Mutating a minibinder against an AsnC/Lrp ligand-binding domain

The target, a TACK group transcription regulator with an AsnC/Lrp ligand-binding domain: MPKPEQTSWVFANVKGGITRTISQLQKINSVVTVIPVTGRFDLVIKLRTNEPRKAFNIVEKIRKIKGITSTQTGISLQRISNAKKDESEDPIAFALVKVKGAFKNVLQKIKTFPNFVEAHVIPGEYVFATFHGYSPEELLETSVEKLGNINGITAMETLVAWTPTSPY

The starting 64-residue minibinder: DDRDRVRIFIEKDEEGRSILIVRQGDEERIYQFKKQLPFPFFIELPADMGLRMVELFIERGLVQ

The two are predicted to dock like this:
Amino acid sequence: MPKPEQTSWVFANVKGGITRTISQLQKINSVVTVIPVTGRFDLVIKLRTNEPRKAFNIVEKIRKIKGITSTQTGISLQRISNAKKDESEDPIAFALVKVKGAFKNVLQKIKTFPNFVEAHVIPGEYVFATFHGYSPEELLETSVEKLGNINGITAMETLVAWTPTSPY
Amino acid sequence: DDRDRVRIFIEKDEEGRSILIVRQGDEERIYQFKKQLPFPFFIELPADMGLRMVELFIERGLVQ
Repeated sequence: MPKPEQTSWVFANVKGGITRTISQLQKINSVVTVIPVTGRFDLVIKLRTNEPRKAFNIVEKIRKIKGITSTQTGISLQRISNAKKDESEDPIAFALVKVKGAFKNVLQKIKTFPNFVEAHVIPGEYVFATFHGYSPEELLETSVEKLGNINGITAMETLVAWTPTSPY
Repeated sequence: DDRDRVRIFIEKDEEGRSILIVRQGDEERIYQFKKQLPFPFFIELPADMGLRMVELFIERGLVQ
């Protein structure tokens, strides 16, 4: 039987040199993506493992990295994606969307957005969605005008990717 | 720096009216939405992008 793959998202805060912290994170084999963001978290980290227990062990390694002050982990319970979009394309924004009730309606509406890349259901009644294009016009339209009209959403915050300029 | 980022919140005031709160450094500006919004929202942006987003709220007539 094929081994199941597990995606987990780790939201981290960092004190001190963020570039050095990113470099240390990238040395961990199960870490697929490390992206600095604006908002209440400093980093969005994507983990891919072949067992759920391994995600726990990787998070413990992450917590030991100097500079990481806090982590929150969401194991992906369900994923939808846009087959024509690559999550590696720039620019990237994330929406952390609180949902009451059935996720299906929220996911179906989100996948119709032209800049949609992927979304995950994670514990705590959240959908974590990735979008390309984060001009102020796109962010306002996606968040307030589009997501804001979906029944079932109770709160939303956006995390916008950025590139560090310091080597440390 | 604190002034390198703009934080934009959509919340309810004490009377349940939807307001836009814009924070940059120690400064705070509050606008009232013309229509009620169903949920709170938060975004932090680099300053130039954040200020542009505030301008868009005004230009599109979403706030007053």

The site comprises a target helix running through P136, L140 and V144, a strand around T154 to T158, and the nearby loop at T38 and G39. The binder pairs its fourth strand with that target strand, lays its own helix against the target helix, and reaches target G148 with loop residue F39.

All structures here are models, and every gain, loss or tie is calculated rather than measured. Each round mutates the reference, the best design so far, and is compared with it. Mutated positions always belong to the binder.

Round 1 makes F39->N, and predicted affinity increases. The phenylalanine lies against the target from L147 and G148 to M156. Asparagine covers less surface but hydrogen-bonds to the backbone of target L147, G148 and I150, while binder I10 and P38 reach target V144. Its amide probably suits the exposed backbone where the target helix ends. This becomes the reference.

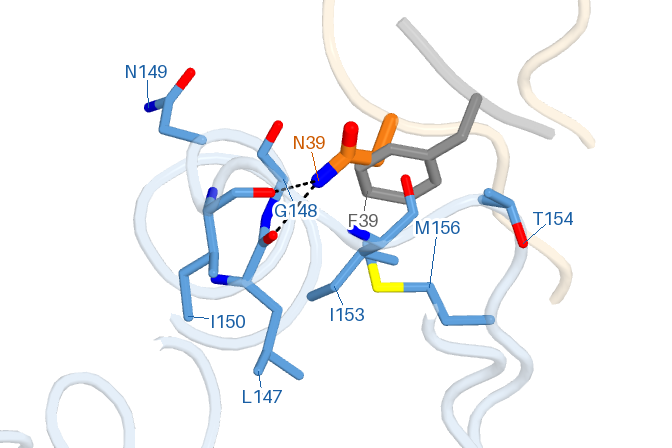
F39->N near target L147, G148 and I150, with the old side chain gray, the new one orange and target residues blue. Dashes in these pictures mark polar contacts in a single prediction; some don't hold up in repeat predictions, and the text doesn't count them.

In round 2, N39->D is strongly disfavored by the calculation. The hydrogen bonds disappear, and the residue only grazes target I153 and T154. Aspartate has nearly the shape of asparagine, but its charged side chain cannot donate a hydrogen bond, a likely handicap among backbone carbonyls. N39 stays.

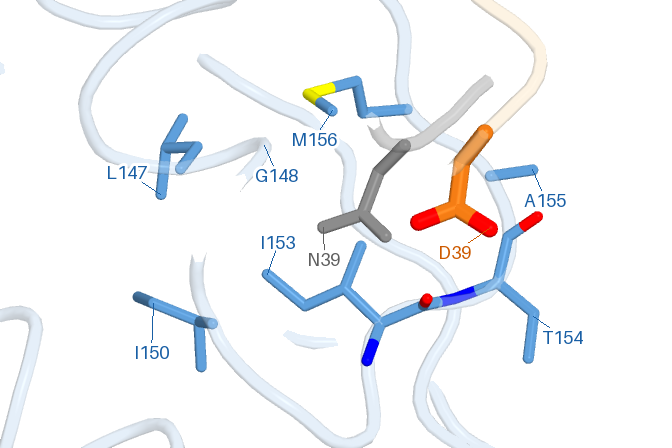
N39->D beside target G148, I153 and T154.

Round 3 combines F41->E + F57->L, and the design ranks lower. On the strand, position 41 keeps target M156 but loses S143; on the helix, position 57 keeps target L140 but loses V144. Binder I43 also parts from target L139 and V160. Thinner hydrophobic cover is a plausible cause, though this round cannot separate the mutations. Both are dropped.

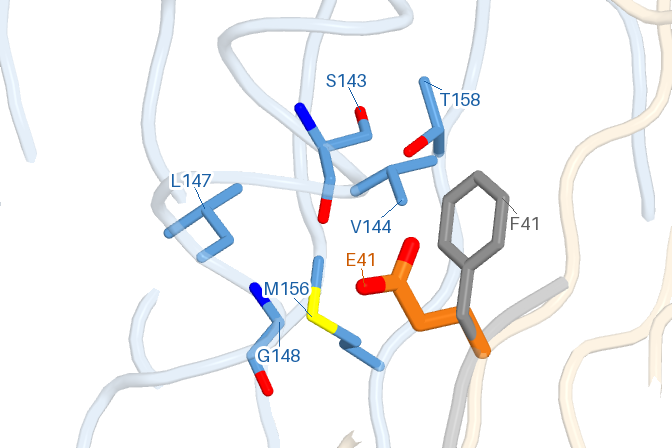
F41->E with target S143, V144 and M156.

With N39->R in round 4, predicted affinity falls. Arginine still hydrogen-bonds to the target backbone, at G148, I150 and I153, but the bond to L147 goes, as do the contacts of binder I10 and P38 with target V144. A donor alone seems insufficient, and the long, charged chain may fit less well than the compact amide, which is retained.

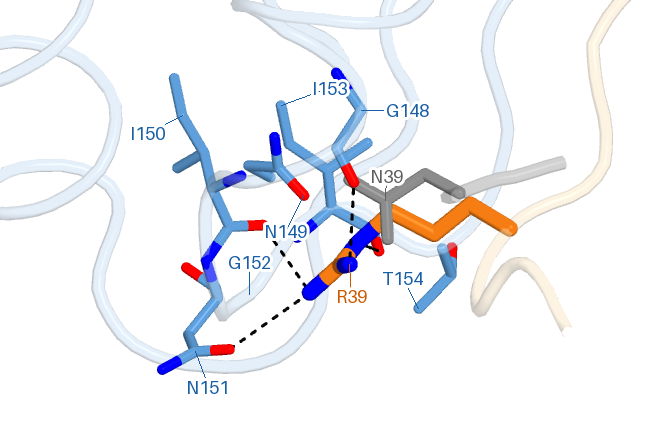
N39->R alongside target G148, I150 and I153.

Round 5 tries M53->V, which is predicted to be very harmful. From the binder helix, methionine reaches target L139 and L140, whereas valine meets only P136. The short, branched side chain probably leaves the leucines poorly covered, and it is also less comfortable in a helix. M53 remains.

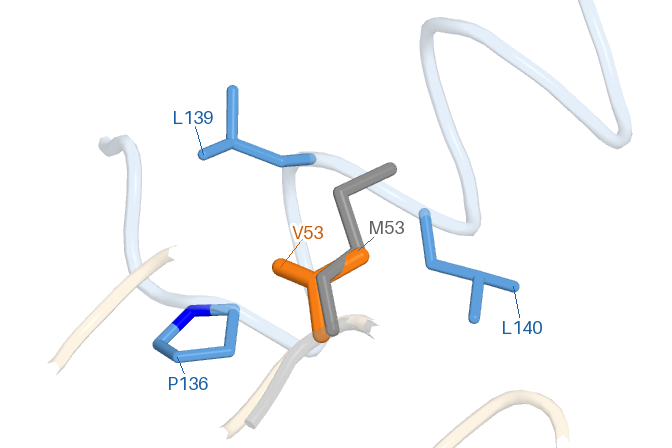
M53->V facing target P136, L139 and L140.

R60->I in round 6 makes predicted affinity decrease sharply. The arginine, on the same helix, forms a salt bridge with target E145, while isoleucine merely brushes E145 and L140. Losing that charge pair is the likeliest explanation, and R60 is kept.

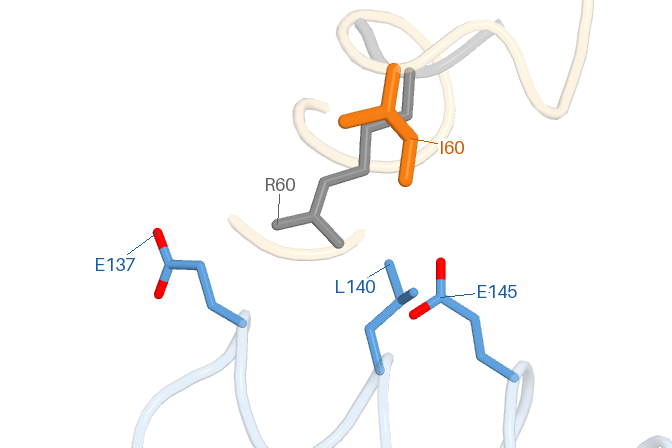
R60->I near target L140 and E145.

Round 7 introduces P40->S, and predicted affinity rises. Proline, on the pairing strand, rests against target T154 and makes a backbone hydrogen bond with M156. Serine keeps that bond and adds backbone pairing with T154, while binder N39 trades its bond to target L147 for one to I153. Proline has no backbone NH, so the gain probably comes from supplying one. S40 joins the reference.

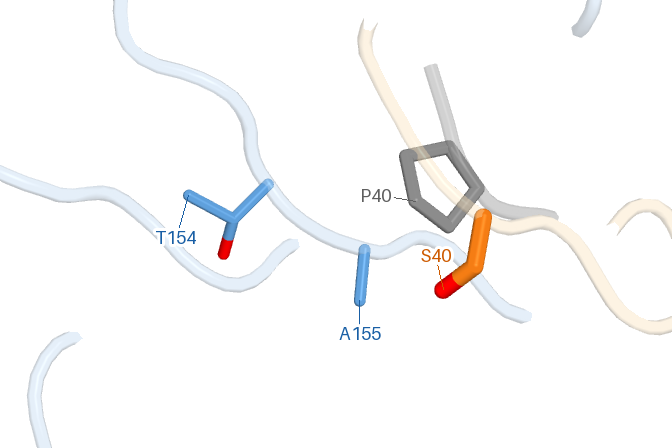
P40->S next to target T154 and A155.

In round 8, E15->K leaves predicted affinity about the same. Neither side chain has a steady target contact from this loop, which may be why a charge reversal matters so little. The reference is unchanged.

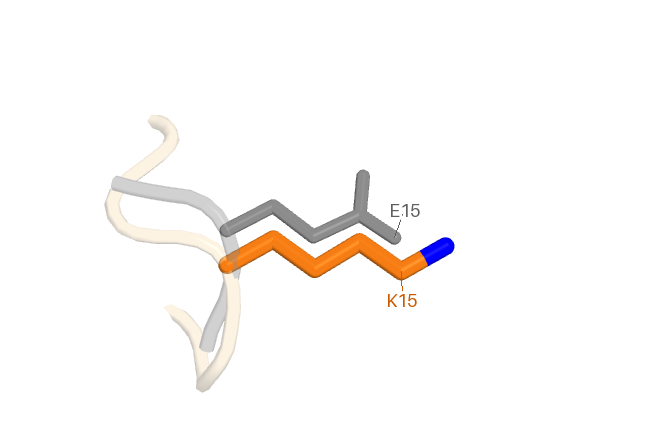
E15->K, with no target residue near enough to draw.

E44->D, in round 9, is disfavored by the calculation. Both residues keep a backbone hydrogen bond to target T38 and touch G39, but only glutamate hydrogen-bonds to the G39 backbone. Aspartate is shorter and generally less suited to a strand, and either property could contribute. E44 stays.

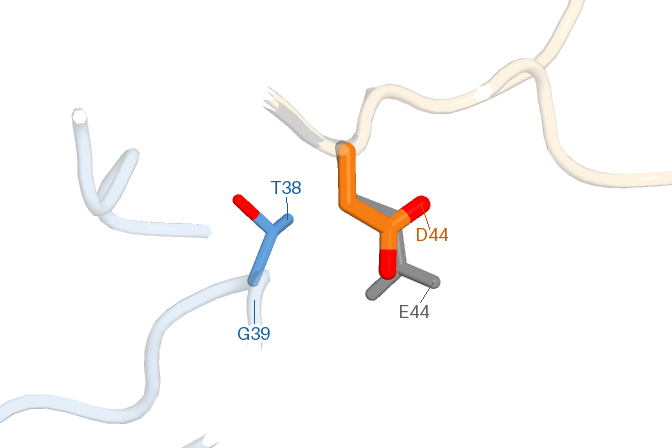
E44->D beside target T38 and G39.

Round 10 pairs N39->F + M53->F, and the design ranks higher. Position 39 gives up its hydrogen bonds and lays a ring against target V144, G148, T154 and M156. F53 retains target L139 and L140 and adds P136, while binder L56 gains L140. Fuller hydrophobic packing is a reasonable explanation, but neither mutation can be credited alone. The ring that lost to asparagine in round 1 now has serine as a neighbor, so the earlier comparison need not carry over. Both mutations enter the reference.

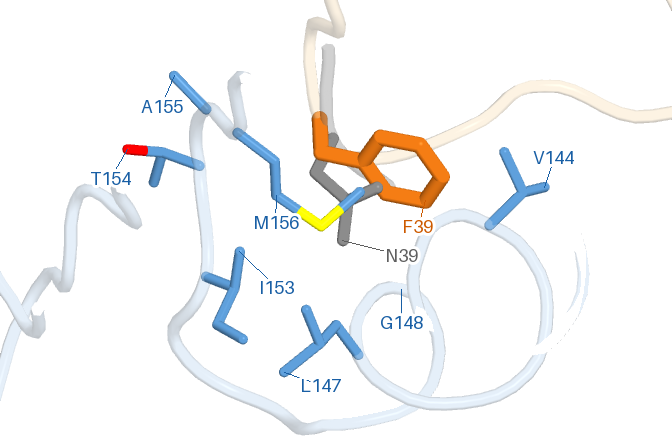
N39->F among target V144, G148, T154 and M156.

Round 11 makes V63->I, which is predicted to be harmless but brings no gain. This position near the binder's C-terminus has no lasting target contact with either residue. Binder L56 loses target L140 without evident cost, and V63 is retained.

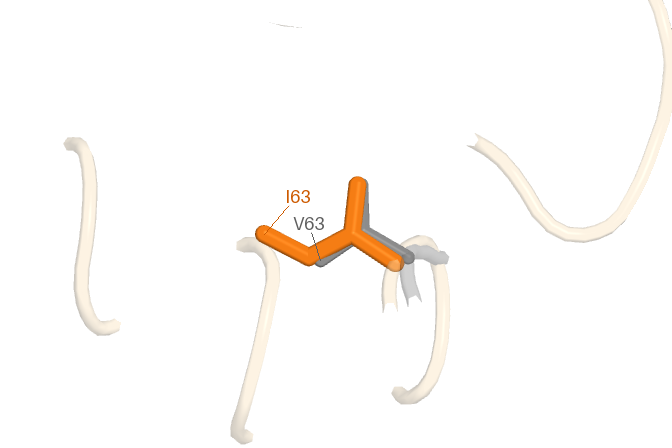
V63->I, with no target residue close enough to appear.

For F57->L in round 12, predicted affinity holds about level. Leucine keeps target L140 and loses V144, but binder F41 picks up V144 and R60 reaches L140, perhaps compensating. This tolerance points toward F41->E as the trouble in round 3, although the reference has changed since then. F57 stays.

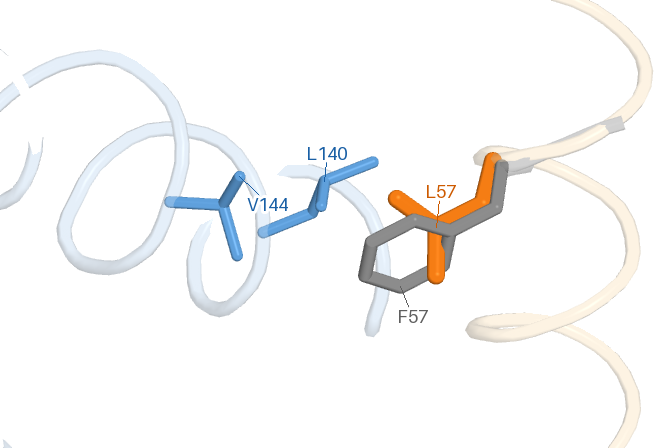
F57->L opposite target L140 and V144.

Round 13 tests F39->L, and predicted affinity decreases. Leucine still touches target G148, T154 and M156 but no longer V144. When this position works through packing, it appears to need the ring's reach to span the target helix and strand. F39 remains.

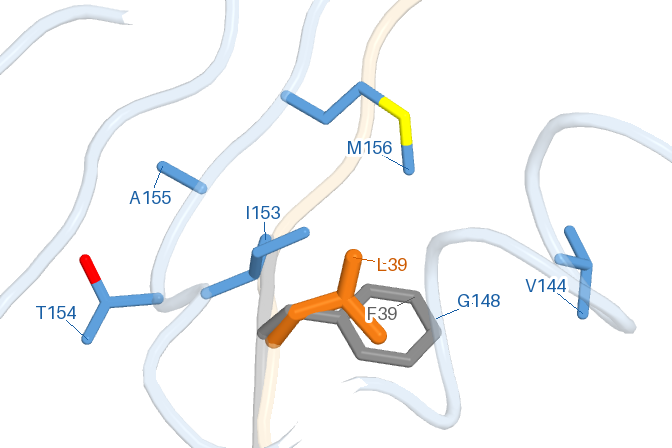
F39->L with target V144, G148 and M156.

F41->D ranks lower in round 14. Like glutamate in round 3, aspartate keeps target M156 and loses S143. Both results suggest that an acidic group is a poor substitute for a ring in this largely nonpolar spot, and the mutation is discarded.

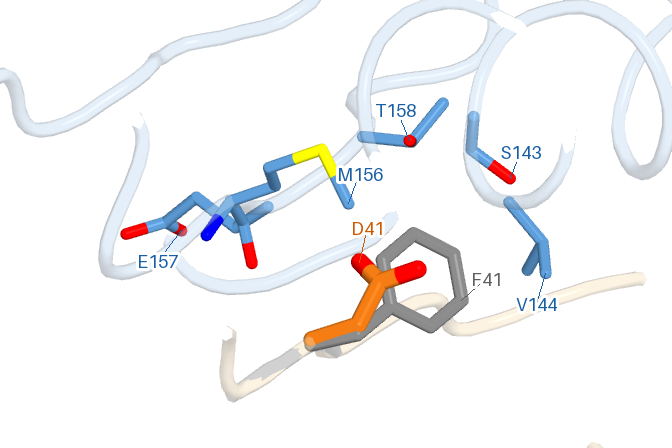
F41->D near target S143 and M156.

In round 15, E44->L has a neutral predicted effect. Leucine preserves the backbone bond to target T38 and the contact with G39, but lacks the hydrogen bond to G39. Aspartate lacks it too, so that bond alone cannot explain round 9. Side-chain size or strand preference may matter more than charge here. The reference keeps E44.

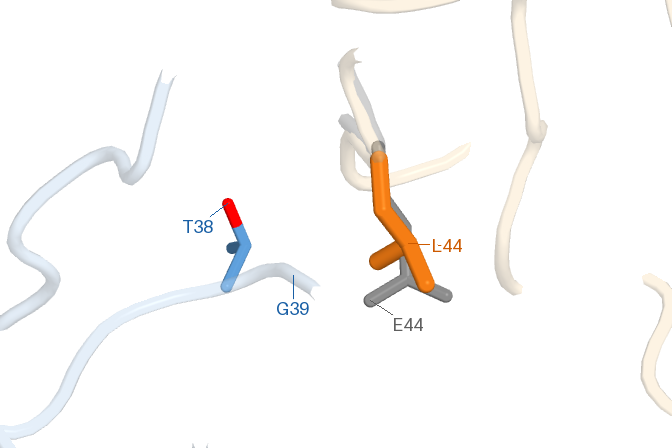
E44->L beside target T38 and G39.

Round 16 joins F42->V + F53->W, and predicted affinity falls. Valine maintains backbone pairing with target M156 and T158 but loses the ring's contact with G39. Tryptophan adds target V144 and a hydrogen bond to the P136 backbone, yet binder F39 loses target V144 and L45 loses L139. The larger ring may crowd its neighbors, or the smaller valine may be the cost. Neither is adopted.

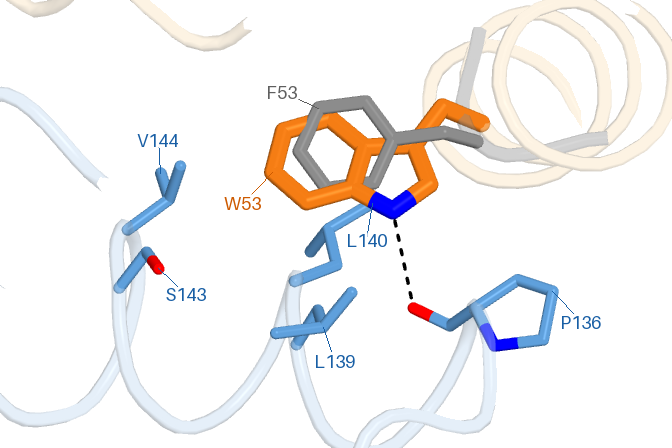
F53->W against target P136, L139, L140 and V144.

S40->P + F42->Y, in round 17, is predicted to be very harmful. Proline removes the backbone pairing with target T154, and binder F39 shifts away from target V144 toward L147, I153 and A155. Tyrosine keeps the strand's hydrogen bonds but loses target G39. Round 7 makes proline the main suspect, and the reference stands.

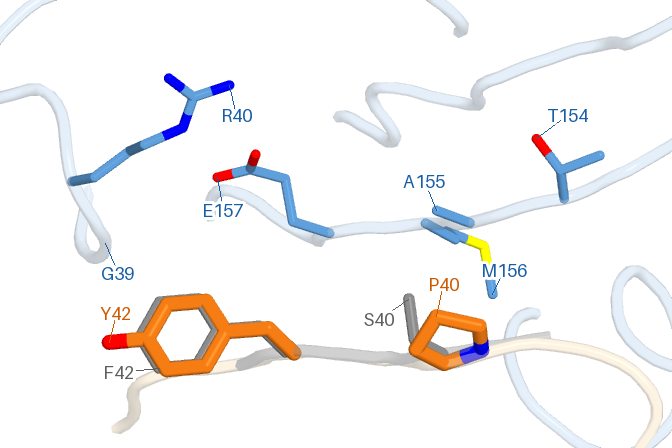
S40->P + F42->Y with target G39, T154, A155 and M156.

Round 18 takes F42->Y alone, and the design ranks about the same. Tyrosine again loses target G39 while keeping E157 and the backbone pairing. Since this is tolerated, the large drop in round 17 probably stems from proline at 40. F42 is retained.

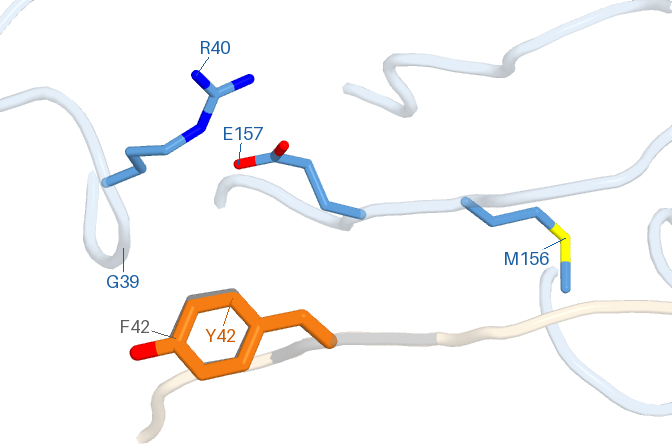
F42->Y near target G39 and E157.

With E44->P + L45->W in round 19, predicted affinity falls steeply. In the reference, E44 bonds to target T38 and G39, and L45 nestles against L139 and V160. The mutant cannot be placed on the target reliably, so its contacts offer no explanation. Proline could disrupt the strand and tryptophan could be too bulky, but these are conjectures, and both are rejected.

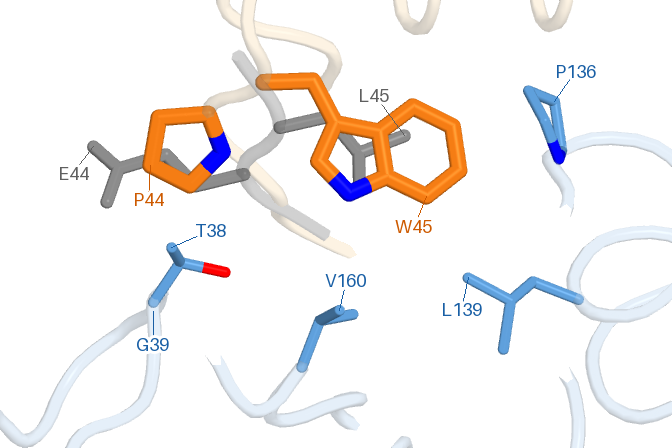
E44->P + L45->W in an uncertain placement near target T38, G39, L139 and V160.

The best design overall is the one from round 10: DDRDRVRIFIEKDEEGRSILIVRQGDEERIYQFKKQLPFSFFIELPADMGLRFVELFIERGLVQ

It ranks far higher than the start, and its interface is modelled with confidence. Because position 39 returns to phenylalanine, the net change is just P40->S + M53->F.

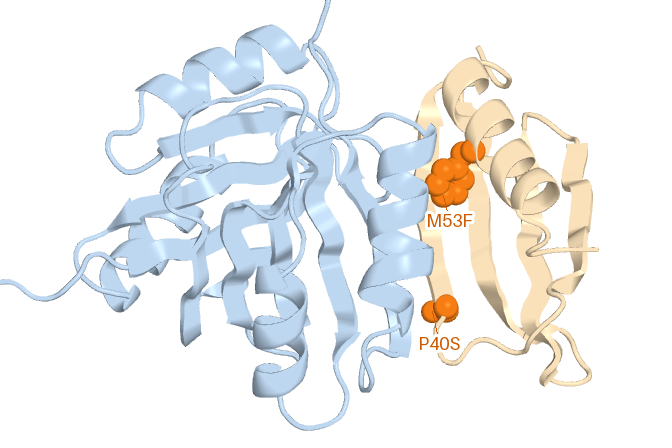
The final complex, with the target pale blue, the binder pale orange and the side chains that differ from the start as orange spheres.

Against this target, the predictions favor a binder strand that pairs fully with target T154, M156 and T158. Serine serves at binder position 40, probably through its backbone NH, and proline should be avoided there. Position 41 prefers phenylalanine to an acid, 42 accepts phenylalanine or tyrosine, and 44 accepts glutamate or leucine but fares worse with aspartate. Binder I43 and L45 cover target L139 and V160, though neither is varied alone.

At binder position 39, the calculations support a neutral amide that bonds to the target backbone or, alongside S40 and F53, a ring that reaches target V144. Aspartate and arginine fall short of the amide, and leucine falls short of the ring. On the binder helix, they favor a sizable hydrophobic residue at 53 over target L139 and L140: phenylalanine is in the best design, valine does poorly, and tryptophan is unproven. Position 57 tolerates phenylalanine or leucine, while arginine at 60 is worth preserving opposite target E145. The mutations at 15 and 63, away from the interface, offer no predicted gain.